# Nanobody side chains at the surface of holo-[acyl-carrier-protein] synthase

Target, holo-[acyl-carrier-protein] synthase from Alphaproteobacteria: MILGIGTDIVNIDRIGKIYNKFPHRFAHRILSTQEEVIYGQFQNNEQKIRYLAKRFAAKEAFVKALGIGMGDISFRDISILNDARGKPYIKFAKTIEFNMELSISDEHDYAVAFVVLWA

Starting nanobody, numbered sequentially along the chain: QVQLVESGGGLVQAGGSLRLSCAASGIDFRLSSFAWYRQDPGKQRALVARINLFGITSYDDSVKGRFTISRDNAKNTVHLQMNSLKPEDTAVYYCNAKKHGSEEEYWGQGTQVTVSS

Folding the sequences together gives this model.
């Protein structure tokens, strides 16, 4: 039984503009500590901006699937990580008793994420 | 038929603690959201705390840091741990439930909490 669905689409260029204006503050606000370690390994701004765009889209989709406002959840409490085969998954600070699936896709201009919570 | 039965209310001195319980039956507990409301004398019921089916909580500002809502899906119970109680916390406390995807609310009979100076 599907309990929640969330999707979000992000313009990568717009993320780039926010990044250029607030490069450290923006990343710190949306990344978990574990993600900041990975983020710190990127060598160029294009890699950083695309990583941020995909994480922002995924976290927005997750929060929408939970069916609550952002006020009670920090993006820093959500980690979007990759398994050994490169598949993205969600690690959340609170235990969710239900199943979670995540898909992320991107093109030149956009990143999109889709989250399903189901039983 | 949905039934919500509150317990754990009573008289306590300011600074003390109480733990309220809500036993739920006739509802799919795991797929339900719960809340505690309180009714001050002469006022309408006000939200105190809520917990959804994913375990995500929110609190009224007046109780943040003092009250904790929790759920036990194995025992079909919802709890409100109330610490550092103040006389202004005196009220009738009500358990509230909603089924996932429904706007219909279910209410318990309420339990009295009285905090003396």
């Amino acid at each position: 039984m599907i309990l929640g669905i969330g999707t979000d689409i992000v313009n990568i260029d717009r993320i780039g503009k926010i990044y250029n204006k607030f490069p450290h503050r923006f990343a710190h606000r949306i990344l978990s500590t574990q993600e900041e370690v990975i983020y710190g390994q990127f060598q160029n701004n294009e890699q950083k901006i695309r990583y941020l765009a995909k994480r922002f889209a995924a976290k927005e989709a997750f929060v929408k699937a939970l069916g609550i406002g952002m006020g009670d959840i920090s993006f820093r409490d959500i980690s979007i990580l990759n398994d050994a085969r490169g598949k993205p998954y969600i690690k959340f600070a609170k235990t969710i008793e239900f199943n979670m699936e995540l898909s992320i896709s991107d093109e030149h201009d956009y990143a999109v994420a889709f989250v399903v919570l189901w039983a | 038929q949905v039934q919500l039965v509150e317990s754990g209310g009573g008289l306590v001195q300011a600074g003390g603690s109480l733990r309220l319980s809500c036993a739920a039956s006739g509802i799919d507990f795991r797929l339900s959201s719960f809340a505690w409301y309180r009714q001050d004398p002469g006022k309408q019921r006000a939200l105190v705390a809520r917990i959804n089916l994913f375990g995500i909580t929110s609190y009224d500002d007046s109780v943040k840091g003092r009250f904790t809502i929790s759920r036990d899906n194995a025992k079909n119970t919802v709890h409100l741990q109330m610490n550092s109680l103040k006389p202004e916390d005196t009220a009738v406390y009500y358990c509230n439930a909603k089924k996932h995807g429904s706007e219909e609310e279910y209410w318990g009979q309420g339990t009295q909490v009285t905090v003396s100076s």

All structures and binding effects described here are inferred by computation, and none is an experimental observation.

## CDR2 and the target's nonpolar surface

Step 1 changes the binder's I to Q at position 56 and S to R at position 58, and is predicted to impair binding severely. In the parent sequence, I56 rests against target I68, I73 and F92, while S58 only grazes target D72. The variant cannot be placed reliably on the target. A polar amide probably suits the nonpolar site poorly, although R58 may also contribute.

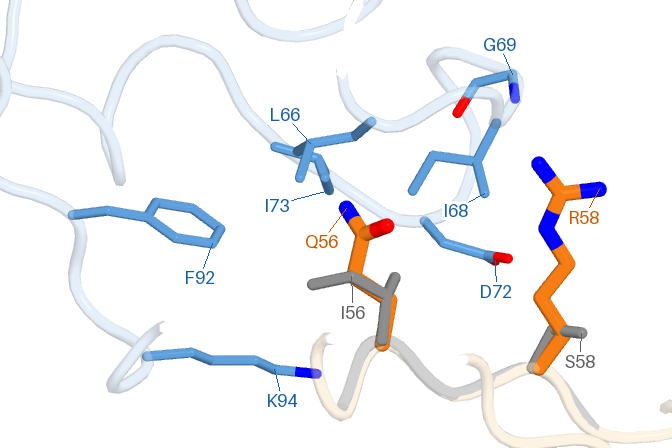
I to Q at position 56 and S to R at position 58, overlaid on the parent pose near target I68, D72, I73 and F92, with old side chains gray, new ones orange and target residues blue. Dashes in these pictures mark polar contacts in a single prediction; the text goes by what most predictions agree on, which may be fewer bonds.

Step 2 combines R to Q at position 30, in CDR1, with F to N at position 54. Predicted binding is much weaker. Binder R30 lies against target F98, and F54 sits among target L3, L66, I96, F98 and L117. No dependable complex emerges, plausibly because a small polar side chain cannot stand in for that ring, though a charge is removed as well.

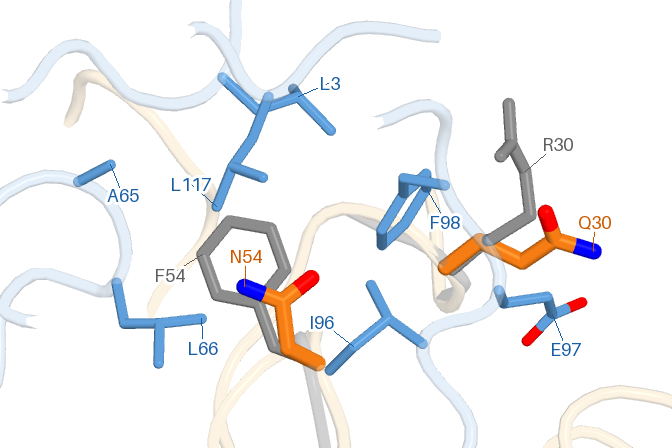
R to Q at position 30 and F to N at position 54, overlaid on the parent pose beside target L3, L66, F98 and L117.

With F to S at position 54 and T to H at position 57, step 3 scores far below the parent sequence. Binder T57 has only marginal contact with target D72 and K94, so the loss of the extensively engaged F54 is the likelier cause. The variant's binding mode is unresolved.

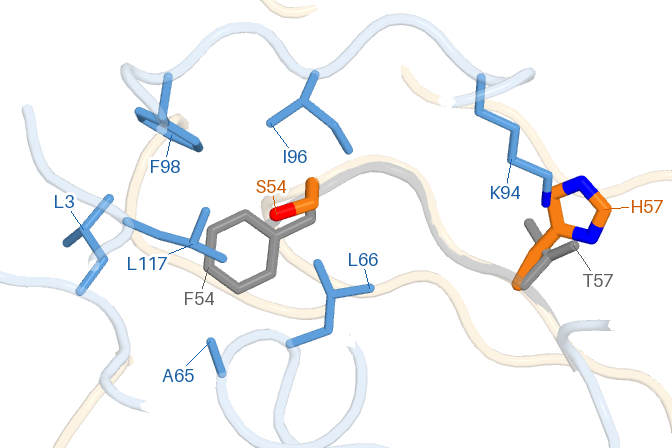
F to S at position 54 and T to H at position 57, superimposed on the parent pose near target L66, K94 and F98.

## CDR1 and the region around target F98

Step 4 introduces R to W at position 30 and S to K at position 58, and comes out far behind in the prediction. Tryptophan might seem a natural partner for target F98, and lysine for target D72, but the model finds no convincing arrangement. The two effects cannot be separated.

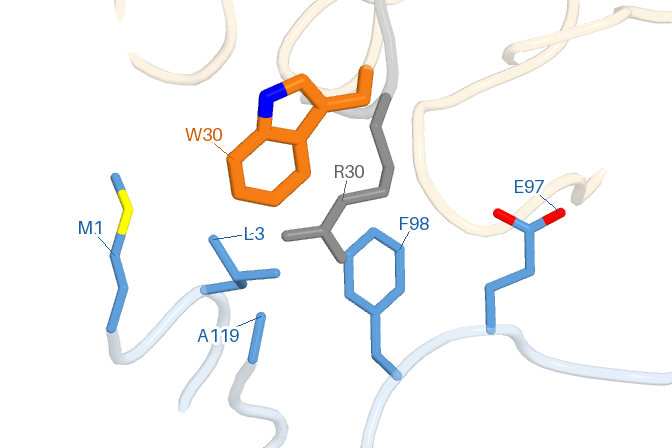
R to W at position 30, with target E97, F98 and A119 among the residues drawn.

Step 5, R to L at position 30 alone, is predicted to diminish binding sharply. Leucine could in principle cover target F98 as the arginine's carbon chain does, yet the complex becomes uncertain. This suggests that the positive charge matters, perhaps because target E97 is close by.

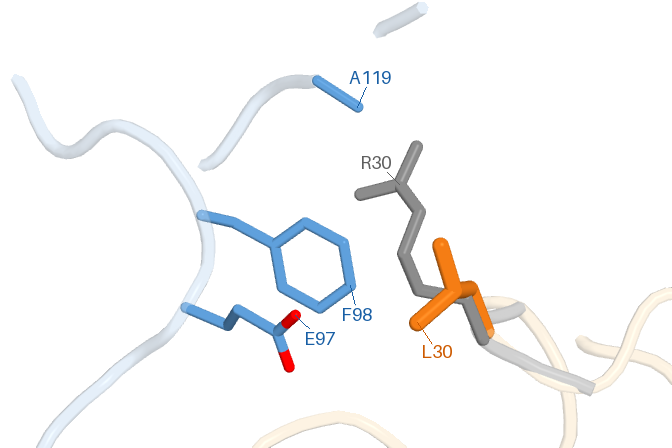
R to L at position 30, overlaid on the parent pose next to target E97, F98 and A119.

In step 6, L to V at position 31 accompanies K to L at position 99, in CDR3, and predicted binding falls steeply. Binder L31 touches target M1, L3 and F98, whereas K99 has no lasting partner. No trustworthy pose is obtained. The shorter valine may fail to reach this nonpolar patch.

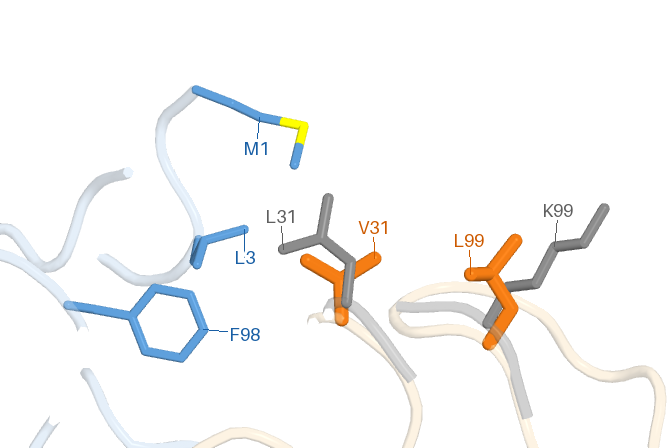
L to V at position 31 and K to L at position 99, shown with target M1, L3 and F98.

Step 7 pairs L to F at position 31 with G to N at position 55, in CDR2, and is predicted to improve binding. F31 keeps the leucine's contacts and extends to target A119. N55 brushes target T95 as well as K94, and binder R30 gains a hydrogen bond to the backbone of target E97. Fuller coverage of the nonpolar patch is a reasonable explanation, but neither replacement is tested alone. Both are carried into the new parent sequence.

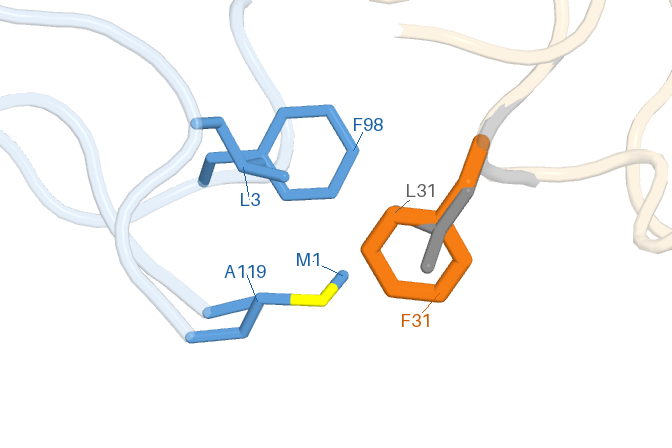
L to F at position 31, with target M1, L3, F98 and A119.

## CDR2 and CDR1 between target L66 and E97

Step 8, F to W at position 54 with S to N at position 58, scores below the parent sequence. W54 retains the contacts with target L3, L66, F98 and L117, reaches I96, which F54 no longer touches in this parent, and hydrogen-bonds to the L66 backbone. N58 skims target G71 instead of D72. Binder N55 gains a hydrogen bond to the backbone of target T95, but binder L53 loses contact with target L3. The added contacts do not explain the decline; the larger ring may displace its neighbors.

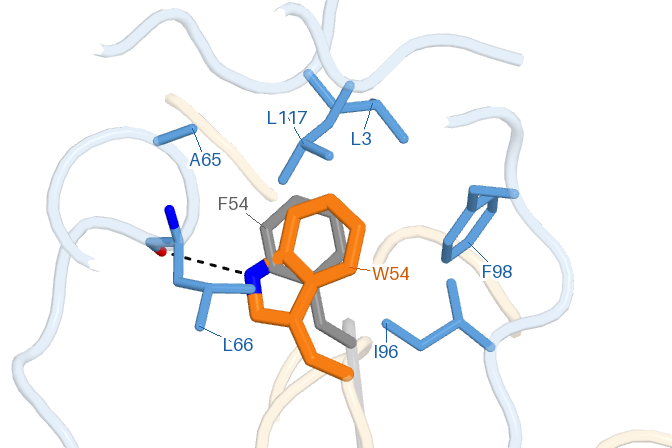
F to W at position 54, among target L3, L66, I96, F98 and L117.

For step 9, F to Y at position 31 and F to V at position 54, predicted binding is far weaker. Both phenylalanines contact target L3 and F98, and the variant has no well-defined pose. A hydroxyl in a nonpolar site and the loss of a ring are both plausible costs.

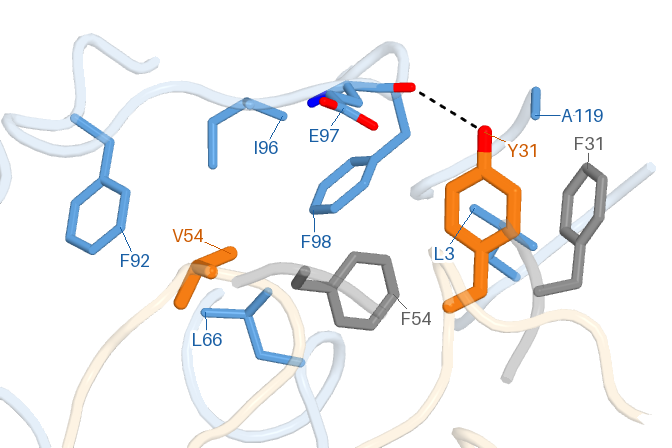
F to Y at position 31 and F to V at position 54, shown with target L3, L66, F98 and A119.

Step 10 makes a single replacement, N to T at position 52, and is predicted to boost binding greatly. Binder N52 lightly touches target L66 and I68, and T52 touches only I68, just as lightly. These contacts do not account for so large a gain. The branched, less polar threonine may help shape CDR2 or sit more comfortably at the edge of the nonpolar surface. T52 joins the parent sequence.

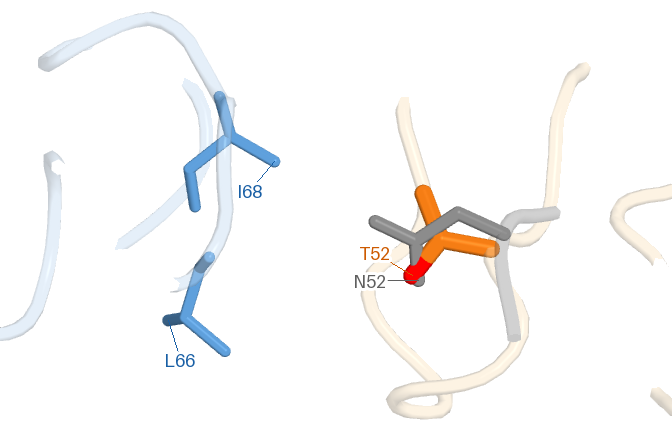
N to T at position 52, beside target L66 and I68.

Step 11 brings together R to K at position 30 and T to D at position 57, and comes out ahead in the prediction. K30 stays against target F98 and preserves the positive charge, but gives up the hydrogen bond to the E97 backbone. T57, which in this parent hydrogen-bonds to target K94, gives way to an aspartate that forms a salt bridge with it. That charge pairing may drive the gain, although it is not isolated. Both replacements are kept.

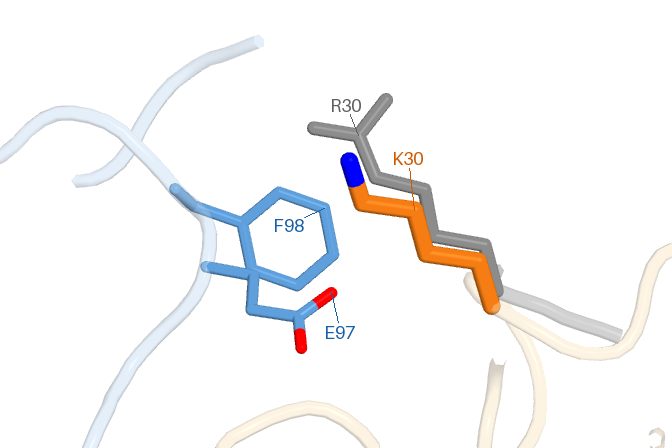
R to K at position 30, next to target E97 and F98.

## The binder loops around target L3 and F98

Step 12, K to R at position 30 with L to N at position 53, is predicted to impair binding heavily. Binder K30 and L53 both lean on target F98, and the variant's placement is unreliable. Since earlier parents accommodate R30, suspicion falls on exchanging the nonpolar L53 for an amide.

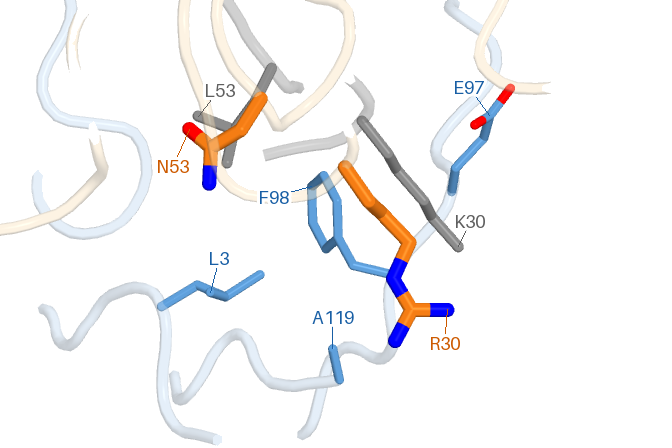
K to R at position 30 and L to N at position 53, with target L3, E97, F98 and A119.

Replacing D to W at position 57 and H to I at position 100, step 13 scores far below the parent sequence. Tryptophan cannot form the salt bridge with target K94. In CDR3, H100 both contacts target L3 and hydrogen-bonds to its backbone, a bond that an isoleucine side chain cannot make. Either loss could explain why no credible complex is found.

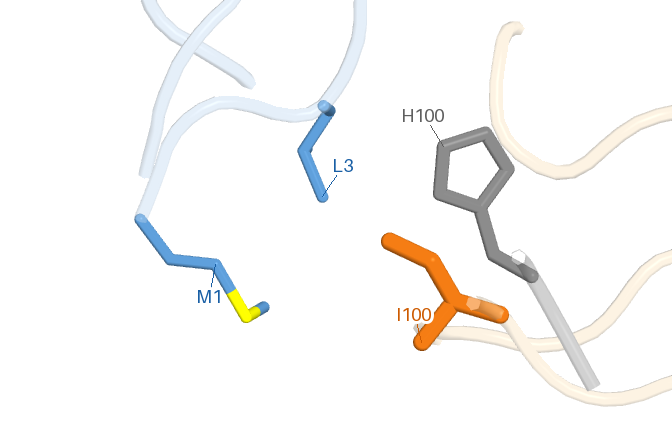
H to I at position 100, overlaid on the parent pose near target M1 and L3.

Step 14 changes D to K at position 28, in CDR1, and K to L at position 99, leaving predicted binding about the same. Neither position engages the target consistently, before or after, and the parent sequence stays as it is. The tolerance of L99 here points toward V31 as the problem in step 6, albeit in a different background.

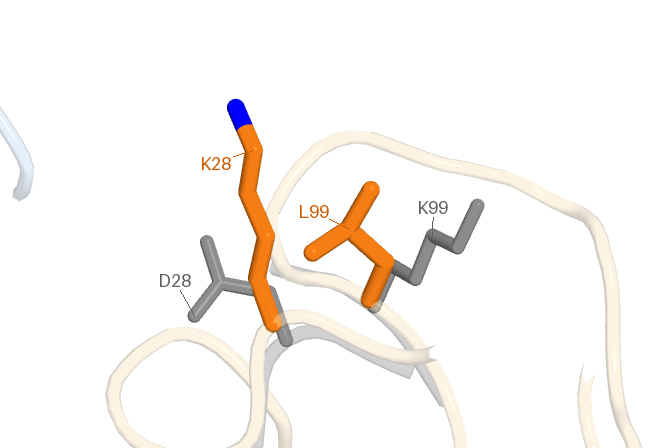
D to K at position 28 and K to L at position 99, with no target residue near enough to be drawn.

In step 15, L to W at position 53 and F to A at position 54 are predicted to diminish binding drastically. Alanine removes the ring that meets target L3, L66, F98 and L117, and the pose becomes indeterminate. Extra bulk next door, where L53 meets target F98, does not appear to compensate and may itself interfere.

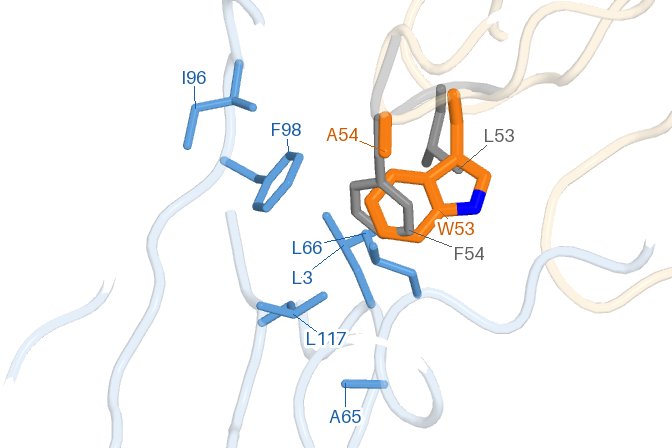
L to W at position 53 and F to A at position 54, shown with target L3, L66, F98 and L117.

Step 16 applies F to W at position 31 and L to Y at position 53, and finishes far behind in the prediction. Both binder positions border target F98, so enlarging them together may crowd that side chain. With no reliable structure for the variant, this remains an inference.

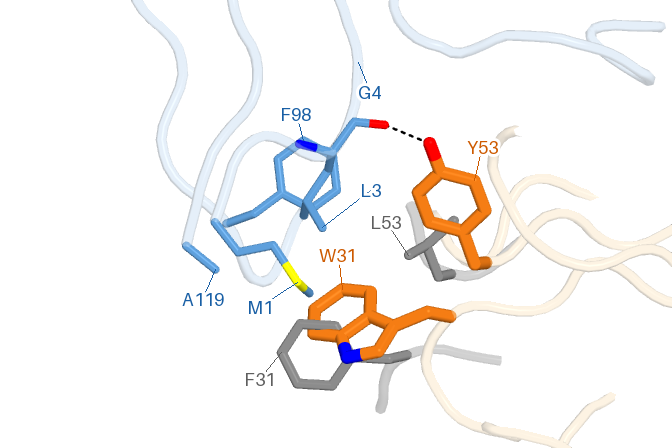
F to W at position 31 and L to Y at position 53, with target M1, L3, F98 and A119.

Step 17, D to K at position 28 on its own, scores level with the parent sequence. Neither side chain has a persistent target partner, which fits the indifference to charge reversal. Binder L53 regains contact with target L3 without an evident benefit, and the replacement is not retained.

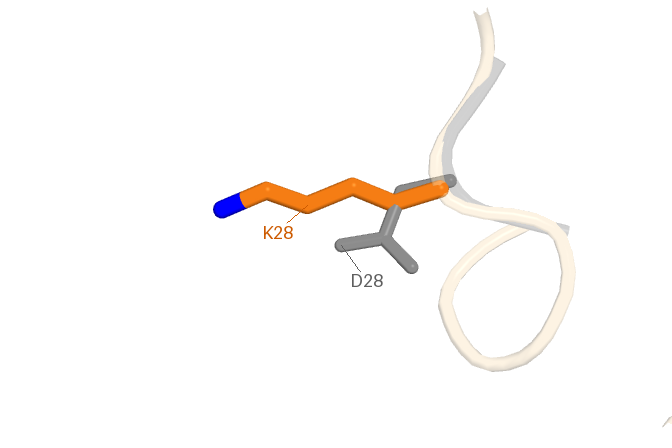
D to K at position 28, with no target residue within drawing range.

Step 18 joins F to W at position 31 with S to D at position 58, and predicted binding is much weaker. The model cannot settle on a complex. Tryptophan may be too large for the site that F31 occupies among target M1, L3, F98 and A119, as step 16 also suggests. D58, in place of a serine that grazes target D72, could add charge repulsion.

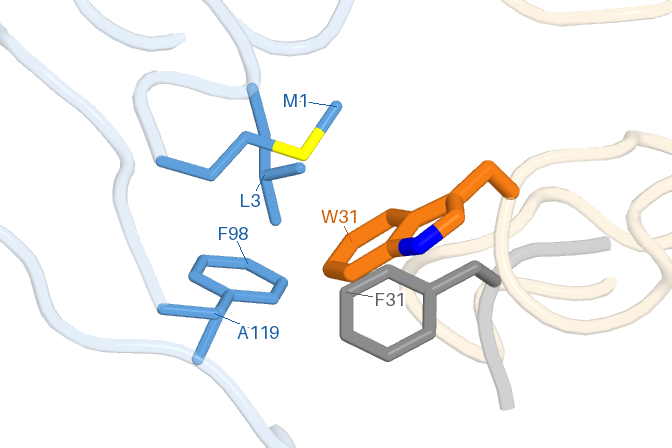
F to W at position 31, beside target M1, L3, F98 and A119.

Step 19, F to L at position 54 with I to L at position 56, is predicted to impair binding greatly. In the parent sequence, F54 meets target L3, L66, F98 and L117, and I56 meets target L66, I68, I73 and F92. Both replacements remain hydrophobic, yet the pose is no longer secure. Shape therefore seems to matter at one or both positions.

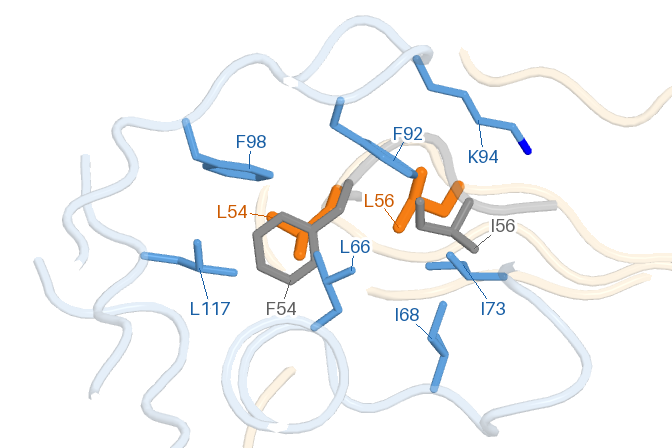
F to L at position 54 and I to L at position 56, with target L66, I68, I73, F92, F98 and L117.

## The complex as a whole

The best design is the parent sequence established in step 11, which differs from the start by K30, F31, T52, N55 and D57. Its predicted binding is far stronger than that of the starting nanobody, and its interface is modelled with confidence.

Final sequence: QVQLVESGGGLVQAGGSLRLSCAASGIDFKFSSFAWYRQDPGKQRALVARITLFNIDSYDDSVKGRFTISRDNAKNTVHLQMNSLKPEDTAVYYCNAKKHGSEEEYWGQGTQVTVSS

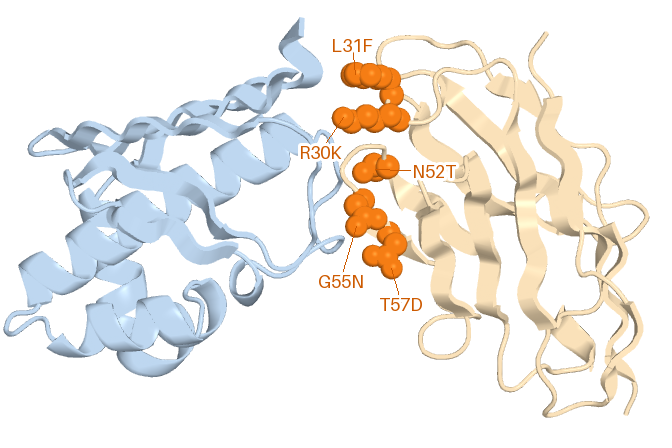
The whole final complex, with the target pale blue, the binder pale orange and the side chains that differ from the start as orange spheres.

## What the target wants from a binder

The predictions favor closely fitted nonpolar side chains on the surface formed by the target's strand residues M1, L3, F92, L117 and A119, helix residue L66 and loop residues I68, I73 and F98. Binder F31 and F54 cover the region around target L3 and F98, L53 adds to the contact with F98, and I56 lies against target L66, I68, I73 and F92. Threonine is clearly preferred to asparagine at position 52, despite its slight contact.

Around this core, the favored design has a positive side chain at position 30 beside target F98, and D57 paired with target K94. Binder N55 and H100 hydrogen-bond to the backbones of target T95 and L3, respectively, and framework N73 to target E97. Positions 28 and 99 tolerate the replacements tried.

The predictions argue against an uncharged residue at position 30, a smaller or larger residue than phenylalanine at 54, and valine, tyrosine or tryptophan at 31. They also disfavor the variants that alter L53, I56, S58 or H100, or remove D57. Apart from leucine at position 30, these warnings rest on paired replacements, so the share due to each residue remains uncertain.